Client: The target is a MarR family transcriptional regulator from Lactobacillus: MNLKKHESISELVNLASVRATYAYEQYDKLMGITQYESIILYELFTHPRLSQKELVYRSGIPKQSISKGIHNLAELGYLEISSADQDKRVKYCSLTESGLAYAREKEGEILAIEKKVIDKLGFDRAALACQILAEWSDLLSKEIANLKEKKQK

The starting binder is a nanobody: QVQLQESGGGLVQAGGSLRLSCAASGTIFDDEIVGWYRQAPGKERELVASIVGEDITRYADSVKGRFTISRDNAKNTVYLQMNSLKPEDTAVYYCAVQFISLRYGGSYRQYWGQGTQVTVSS

In silico complex, binder last:
Amino acid sequence: MNLKKHESISELVNLASVRATYAYEQYDKLMGITQYESIILYELFTHPRLSQKELVYRSGIPKQSISKGIHNLAELGYLEISSADQDKRVKYCSLTESGLAYAREKEGEILAIEKKVIDKLGFDRAALACQILAEWSDLLSKEIANLKEKKQK
Amino acid sequence: QVQLQESGGGLVQAGGSLRLSCAASGTIFDDEIVGWYRQAPGKERELVASIVGEDITRYADSVKGRFTISRDNAKNTVYLQMNSLKPEDTAVYYCAVQFISLRYGGSYRQYWGQGTQVTVSS
């Protein structure tokens, strides 16, 4: 691959994303849990009540994989499903008492690590980075959608 | 999925005030970015203000000191208070909720409202 002298900014952003993902994968390996278990436990430990749609939205993992993870954790007694008080069609997931203990064991350290990383970066700098990545992602998606329109013939 | 509904737009004289509301159909989580964007005729959409959590705010230079973003978690609603309005603030204003995570393969999610017109006459 022929890169410009300073490497493209898009390549640098992509490499940073890959390195962050890899670090999380090393954590999951250390804790002896799968990605799907880790994701569901992390989200429900930090947000005690989420619908399946919210879990899919926040993780970006396919609906069937999230559904399978939910059923597996429920079979282990770690997760329960309940209806919203005002809309019985909406199903929510929550951790059981044993699920909370398991999630604390598996995800408690990564939450502390994330907080430490943010403290070292500075909260304003971390918030700015999130804003810039959101804008970058929106612009990239818009330009790819424009290309899709051009190629639909 | 979360649906967003803007309200509070309209016609106002220069120097006036408006308050825009963005009501969400579900929870807006503390790690999600809520932003107000605007698009004037013939221009690209631009960020006006954003909020993360309860109080981490950012503003475009053109609106600093005049606009204030805030949120009410009990109502799943985010507000944009617009004071000292100028004709150049005329645009369609959109709210958006955006989420970025590097943990899950670098995920990015966004939802947009349908927009509300703000017109500032001289």

Where do they meet?

Consultant: Mostly along target helices. The binder's CDR3 loop reaches target T21, D28, Y57, E107 and A134, CDR1 lies by target R58, and CDR2 faces the helix carrying target Q131. Numbering runs sequentially along each chain, not by an antibody scheme. All structures and effects on binding here are computed, not measured.

Client: Call the best design so far the template. What does the first round, R103W+Y108N, do?

Consultant: Binder R103 forms salt bridges with target D28 and E107, while Y108 rests against target A134 and S137. Computed binding goes down. No reliable pose emerges, so lost charge pairing and aromatic packing are only plausible causes. The starting design remains the template.

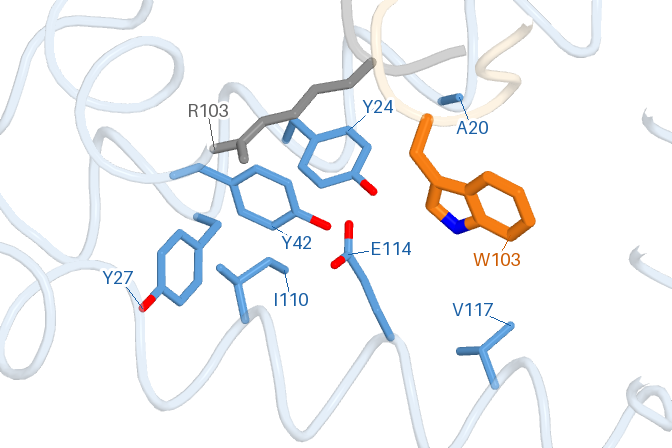
R103W near target Y24 and Y42, with the old side chain gray, the new one orange and target residues blue. These views use one predicted model apiece and draw its polar contacts as dashes; only those that persist from model to model count as bonds in the text.

Client: What about Y104M+R109S?

Consultant: Y104 touches target I39 and S59; R109 contacts target Y57 and hydrogen-bonds to the backbone of target G60. The predicted loss is large, and the pair is dropped. The variant cannot be placed with confidence, leaving the cause unclear.

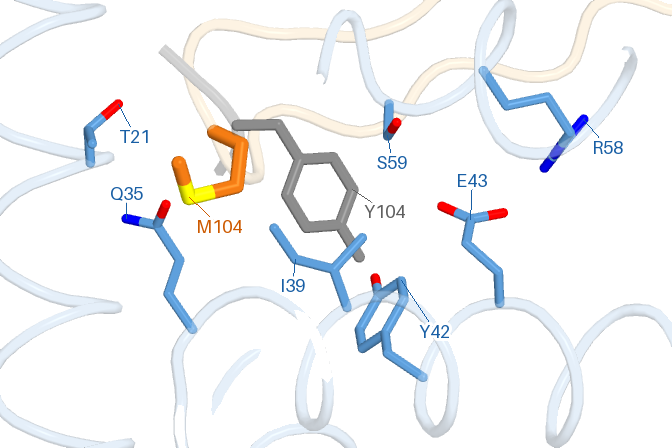
Y104M beside target I39 and S59.

Client: And F99K+Q110K?

Consultant: F99 leans on target R58, and Q110 hydrogen-bonds to target D138. This pair is predicted to bind better and enters the template. K99 forms a salt bridge with target E43, despite lying near the positive target R58. K110 forms one with target D138, which trades its bridge to binder R45 for a hydrogen bond from binder Y37. Matching the target's acids probably helps, though neither lysine is tested alone.

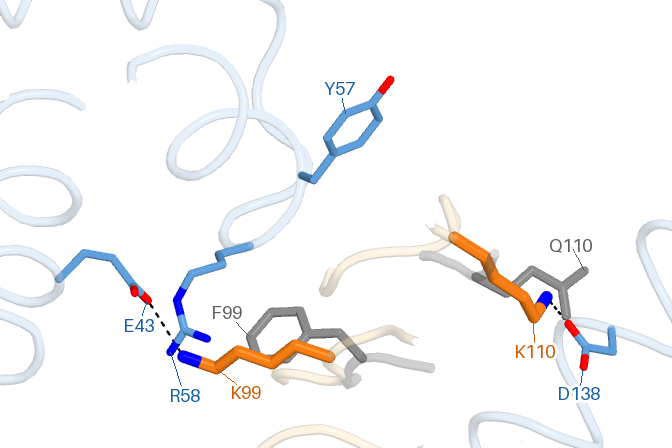
F99K+Q110K with target E43, R58 and D138.

Client: How does I33R+R58Y fare?

Consultant: I33 sits against target C130 and Q131. The binder's R58 lies along target L128 and Q131 and pairs with target E135. Computed binding falls sharply, so the template stands. There is no dependable pose, but crowding a charge into the isoleucine's place or removing the salt bridge could be costly.

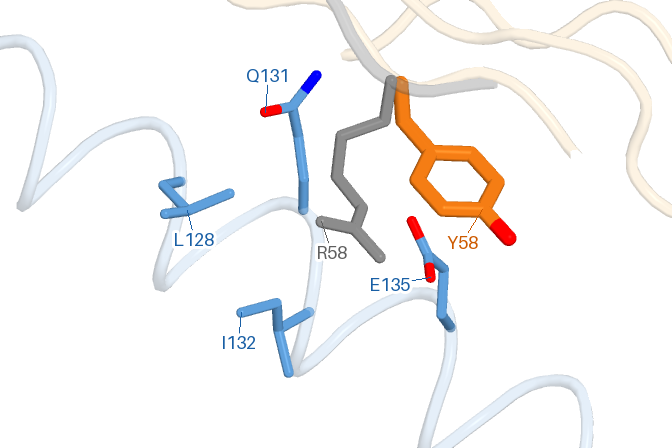
Binder R58Y, laid onto the earlier pose, near target L128, Q131 and E135.

Client: What happens with R103W+Y111M?

Consultant: Besides its salt bridges, R103 hydrogen-bonds to target S38 and touches target Y24; Y111 contacts target Y57. The variant is predicted to bind far worse and is set aside. W103 still meets target Y24 and makes a backbone hydrogen bond to target T21, and M111 retains target Y57. The likeliest cost is that tryptophan cannot pair with the acids.

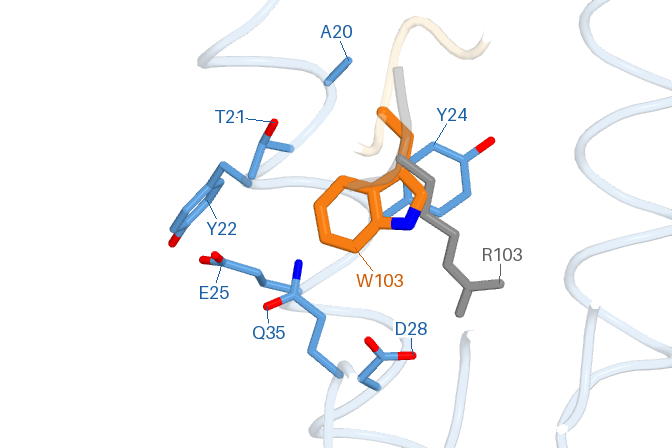
R103W among target T21, Y24 and D28.

Client: And R58A+Q98Y?

Consultant: Binder R58 spans target L128, Q131 and E135, whereas Q98 only grazes target A134 and D138. The result is a predicted loss, and neither is kept. A58 hardly reaches target Q131, Y98 settles against target A134, and binder Y37 loses its bond to target D138. The added ring apparently does not repay the missing contacts.

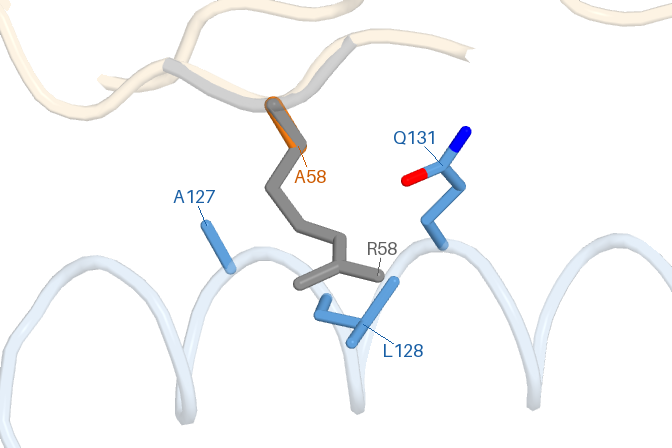
Binder R58A near target L128 and Q131, with the old binder laid onto the new pose.

Client: What does S50E+R103I give?

Consultant: S50 hydrogen-bonds to target Q131, and R103 bridges target D28 and E107. Computed binding drops steeply, leaving the template unchanged. No trustworthy pose is available. Another loss without R103 suggests its charge matters, although the larger, acidic E50 may contribute.

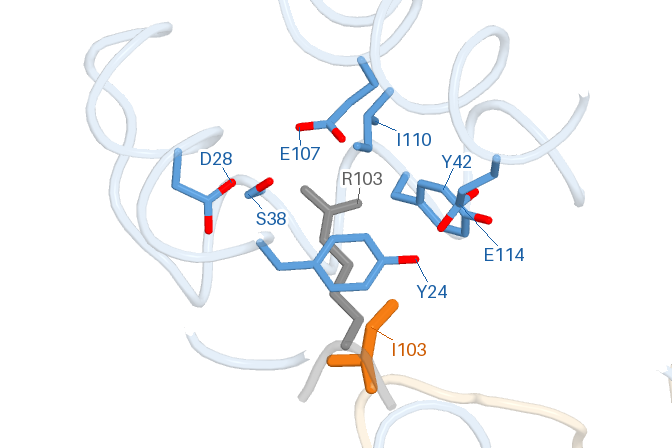
R103I, laid onto the earlier pose, near target D28, S38 and E107.

Client: How about F29T+Y104P?

Consultant: In the template, F29 touches target H47, while Y104 contacts target Q35, I39 and I61 and hydrogen-bonds to target S38. A large predicted loss rules the pair out. T29 has no stable contact, P104 moves to target A20, T21 and Y24, and the binder shifts, breaking the salt bridges from its D31 and E32 to target R58. Proline's constrained backbone may reshape CDR3.

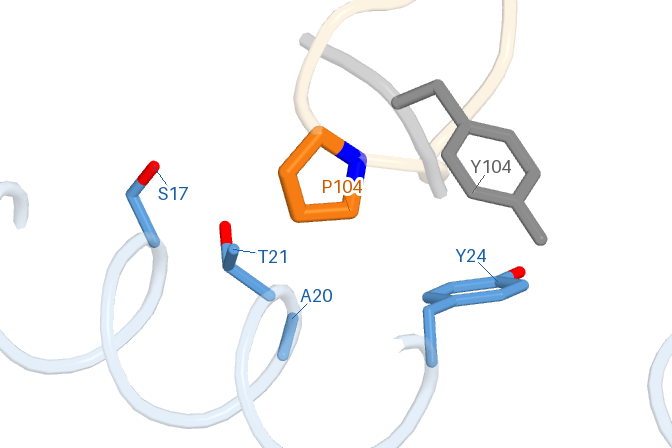
Y104P by target A20, T21 and Y24, with the old binder laid onto the new pose.

Client: And Q98G+Y104Q?

Consultant: Q98 skims target A134 and D138, and Y104 lies among target Q35, S38, I39 and I61. Computed binding goes up, and both substitutions join the template. G98 brushes target Y57, and Q104 lies against target G60 and I61. Binder E32 and K99 gain packing with target Y57, and binder S101 bonds to the backbone of target S59, although K99 loses its salt bridge. Smaller side chains may let the loop settle more closely.

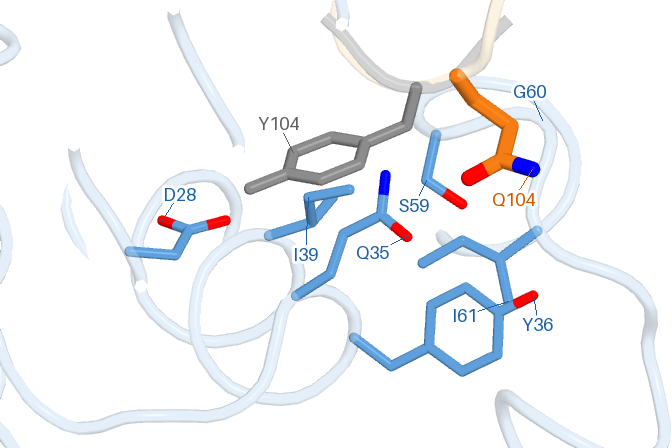
Y104Q with target Q35, G60 and I61.

Client: What comes of R58L+I100L?

Consultant: Binder R58 has its salt bridge to target E135, and I100 nestles against target C130, L133 and A134. This version is predicted to bind worse and is not retained. L58 keeps only target Q131, and L100 only target C130. Leucine seems to lack the reach and charge for one site and the branching shape for the other.

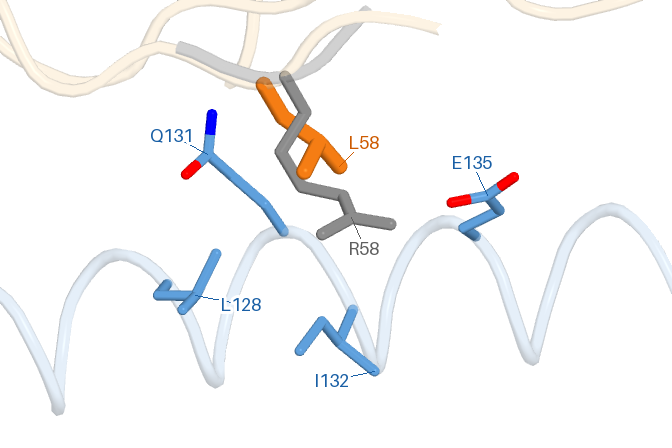
Binder R58L facing target L128, Q131 and E135.

Client: And Y108N+K110R?

Consultant: Y108 covers target A134, S137 and D138, and K110 pairs with that same aspartate. Computed binding goes far down, so both stay as they were. N108 scarcely meets target S137, and R110 only brushes target D138. Binder K99 regains target E43, but that evidently cannot offset the losses. Conserving a charge need not conserve a salt bridge.

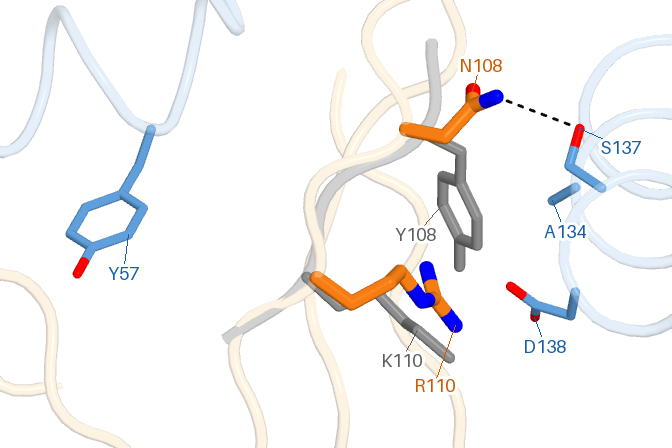
Y108N+K110R beside target A134, S137 and D138.

Client: What if K99F+Q104Y restores two starting residues?

Consultant: K99 lies against target Y57 and R58, and Q104 against target G60 and I61. Reverting brings a predicted loss, so K99 and Q104 remain. F99 keeps both neighbors and adds a backbone hydrogen bond to target Y57, while Y104 turns to target I39. Binder E32 loses its hold on target Y57, suggesting that part of the cost arises in a neighboring loop.

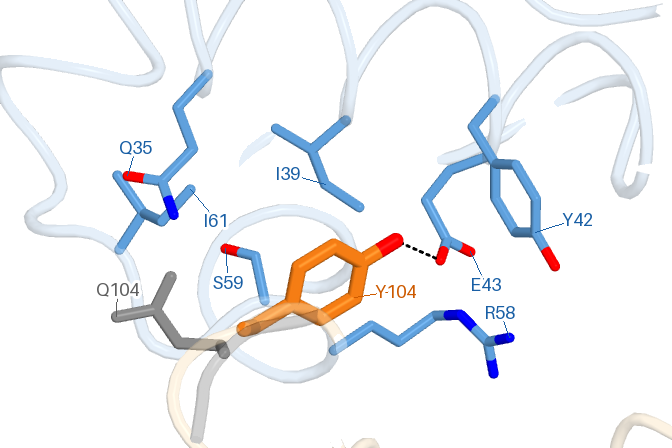
Q104Y near target Q35, I39 and I61.

Client: How does I33T+L102F do?

Consultant: I33 contacts target C130 and Q131, and the backbone of L102 hydrogen-bonds to target T21. The design is predicted to bind much worse and is discarded. Its pose is too uncertain to explain why, though both replacements of I33 put a more polar group at a packing position.

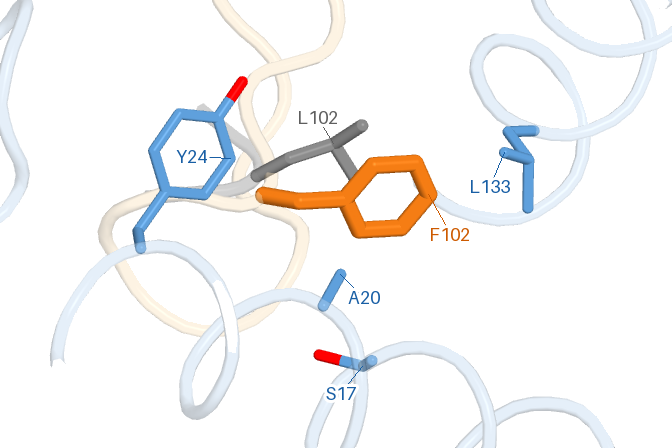
L102F among target S17, A20, Y24 and L133.

Client: And I56V+R109N?

Consultant: I56 touches target F123, D124 and A127, its backbone bonding to target Q131. R109 stretches over target V56, Y57 and G60, bonding to that glycine's backbone. There is a predicted gain, and the template takes both. Binder V56 preserves the isoleucine's contacts, while N109 rests on target Y57 and hydrogen-bonds to its backbone. The shorter amide may fit better there, even as binder D55 approaches the like-charged target D124, but the substitutions cannot be credited separately.

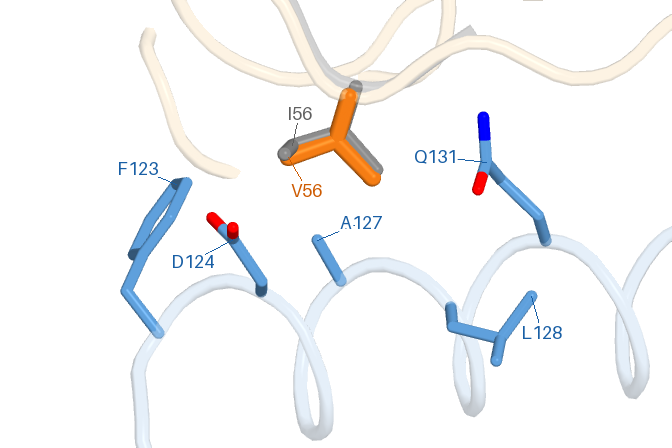
I56V against target F123, D124 and A127.

Client: What about L102F+Y108T?

Consultant: L102 has its backbone bond to target T21, and Y108 lies across target A134, S137 and D138. Computed binding falls a long way, and the template holds. F102 keeps the bond and adds packing with target A20, C130 and L133, but T108 leaves its helix, only grazing target Y57, R58 and S59. Losing the tyrosine is a likely cause, though F102 also appears only in losing designs.

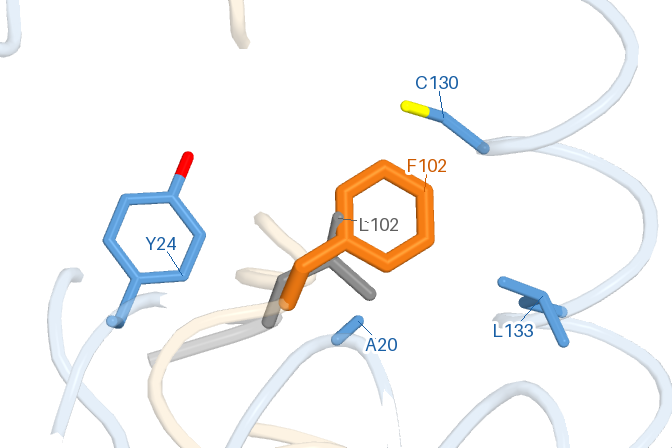
L102F with target A20, C130 and L133.

Client: And D31S+S50P?

Consultant: D31 forms a salt bridge with target R58, and S50 a hydrogen bond with target Q131. The predicted loss is large, and neither substitution is adopted. Neither new residue holds a lasting target contact, and binder E44 and R45 lose hydrogen bonds to target N146 and K142. Removing the charge and the hydroxyl probably costs two anchors, and proline may also distort CDR2.

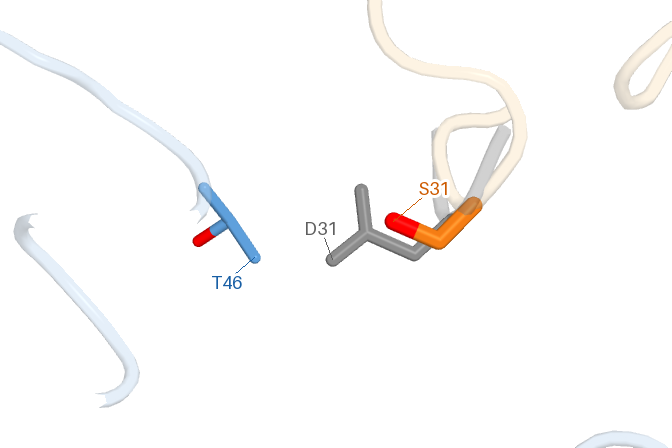
D31S near target T46, with the old binder laid onto the new pose.

Client: Which design is best overall?

Consultant: The one carrying I56V+Q98G+F99K+Y104Q+R109N+Q110K, predicted to bind far better than the start: QVQLQESGGGLVQAGGSLRLSCAASGTIFDDEIVGWYRQAPGKERELVASIVGEDVTRYADSVKGRFTISRDNAKNTVYLQMNSLKPEDTAVYYCAVGKISLRQGGSYNKYWGQGTQVTVSS

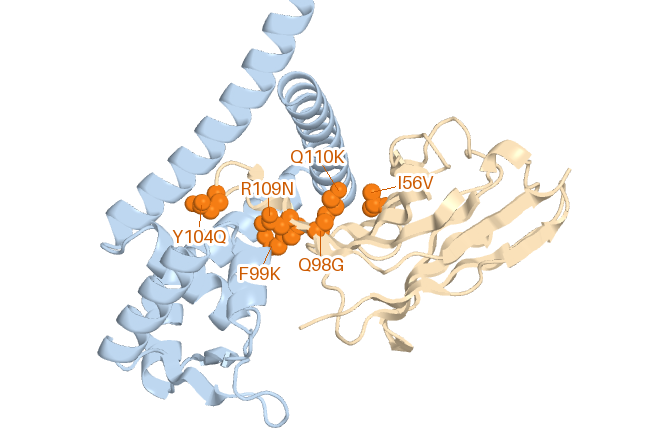
The final complex, with the target pale blue, the binder pale orange and changed side chains as orange spheres.

Client: So what does this target want from a binder?

Consultant: The predictions favor charges that reach their partners: binder R103 to target D28 and E107, binder R58 to target E135, binder K110 to target D138, and binder D31 and E32 to target R58. Along the helix around target Q131 and A134, they favor the binder's branched hydrophobic I33, V56 and I100, its aromatic Y108 and its small hydroxyl at S50. Near target Y57 to I61, they favor the binder's G98, K99 and the amides Q104 and N109.

They disfavor hydrophobic replacements for the binder's arginines at 58 and 103, small residues at 108, polar ones at 33, phenylalanine at 102 and proline at 50 or 104. Because substitutions come in pairs throughout, each single-position preference remains an inference.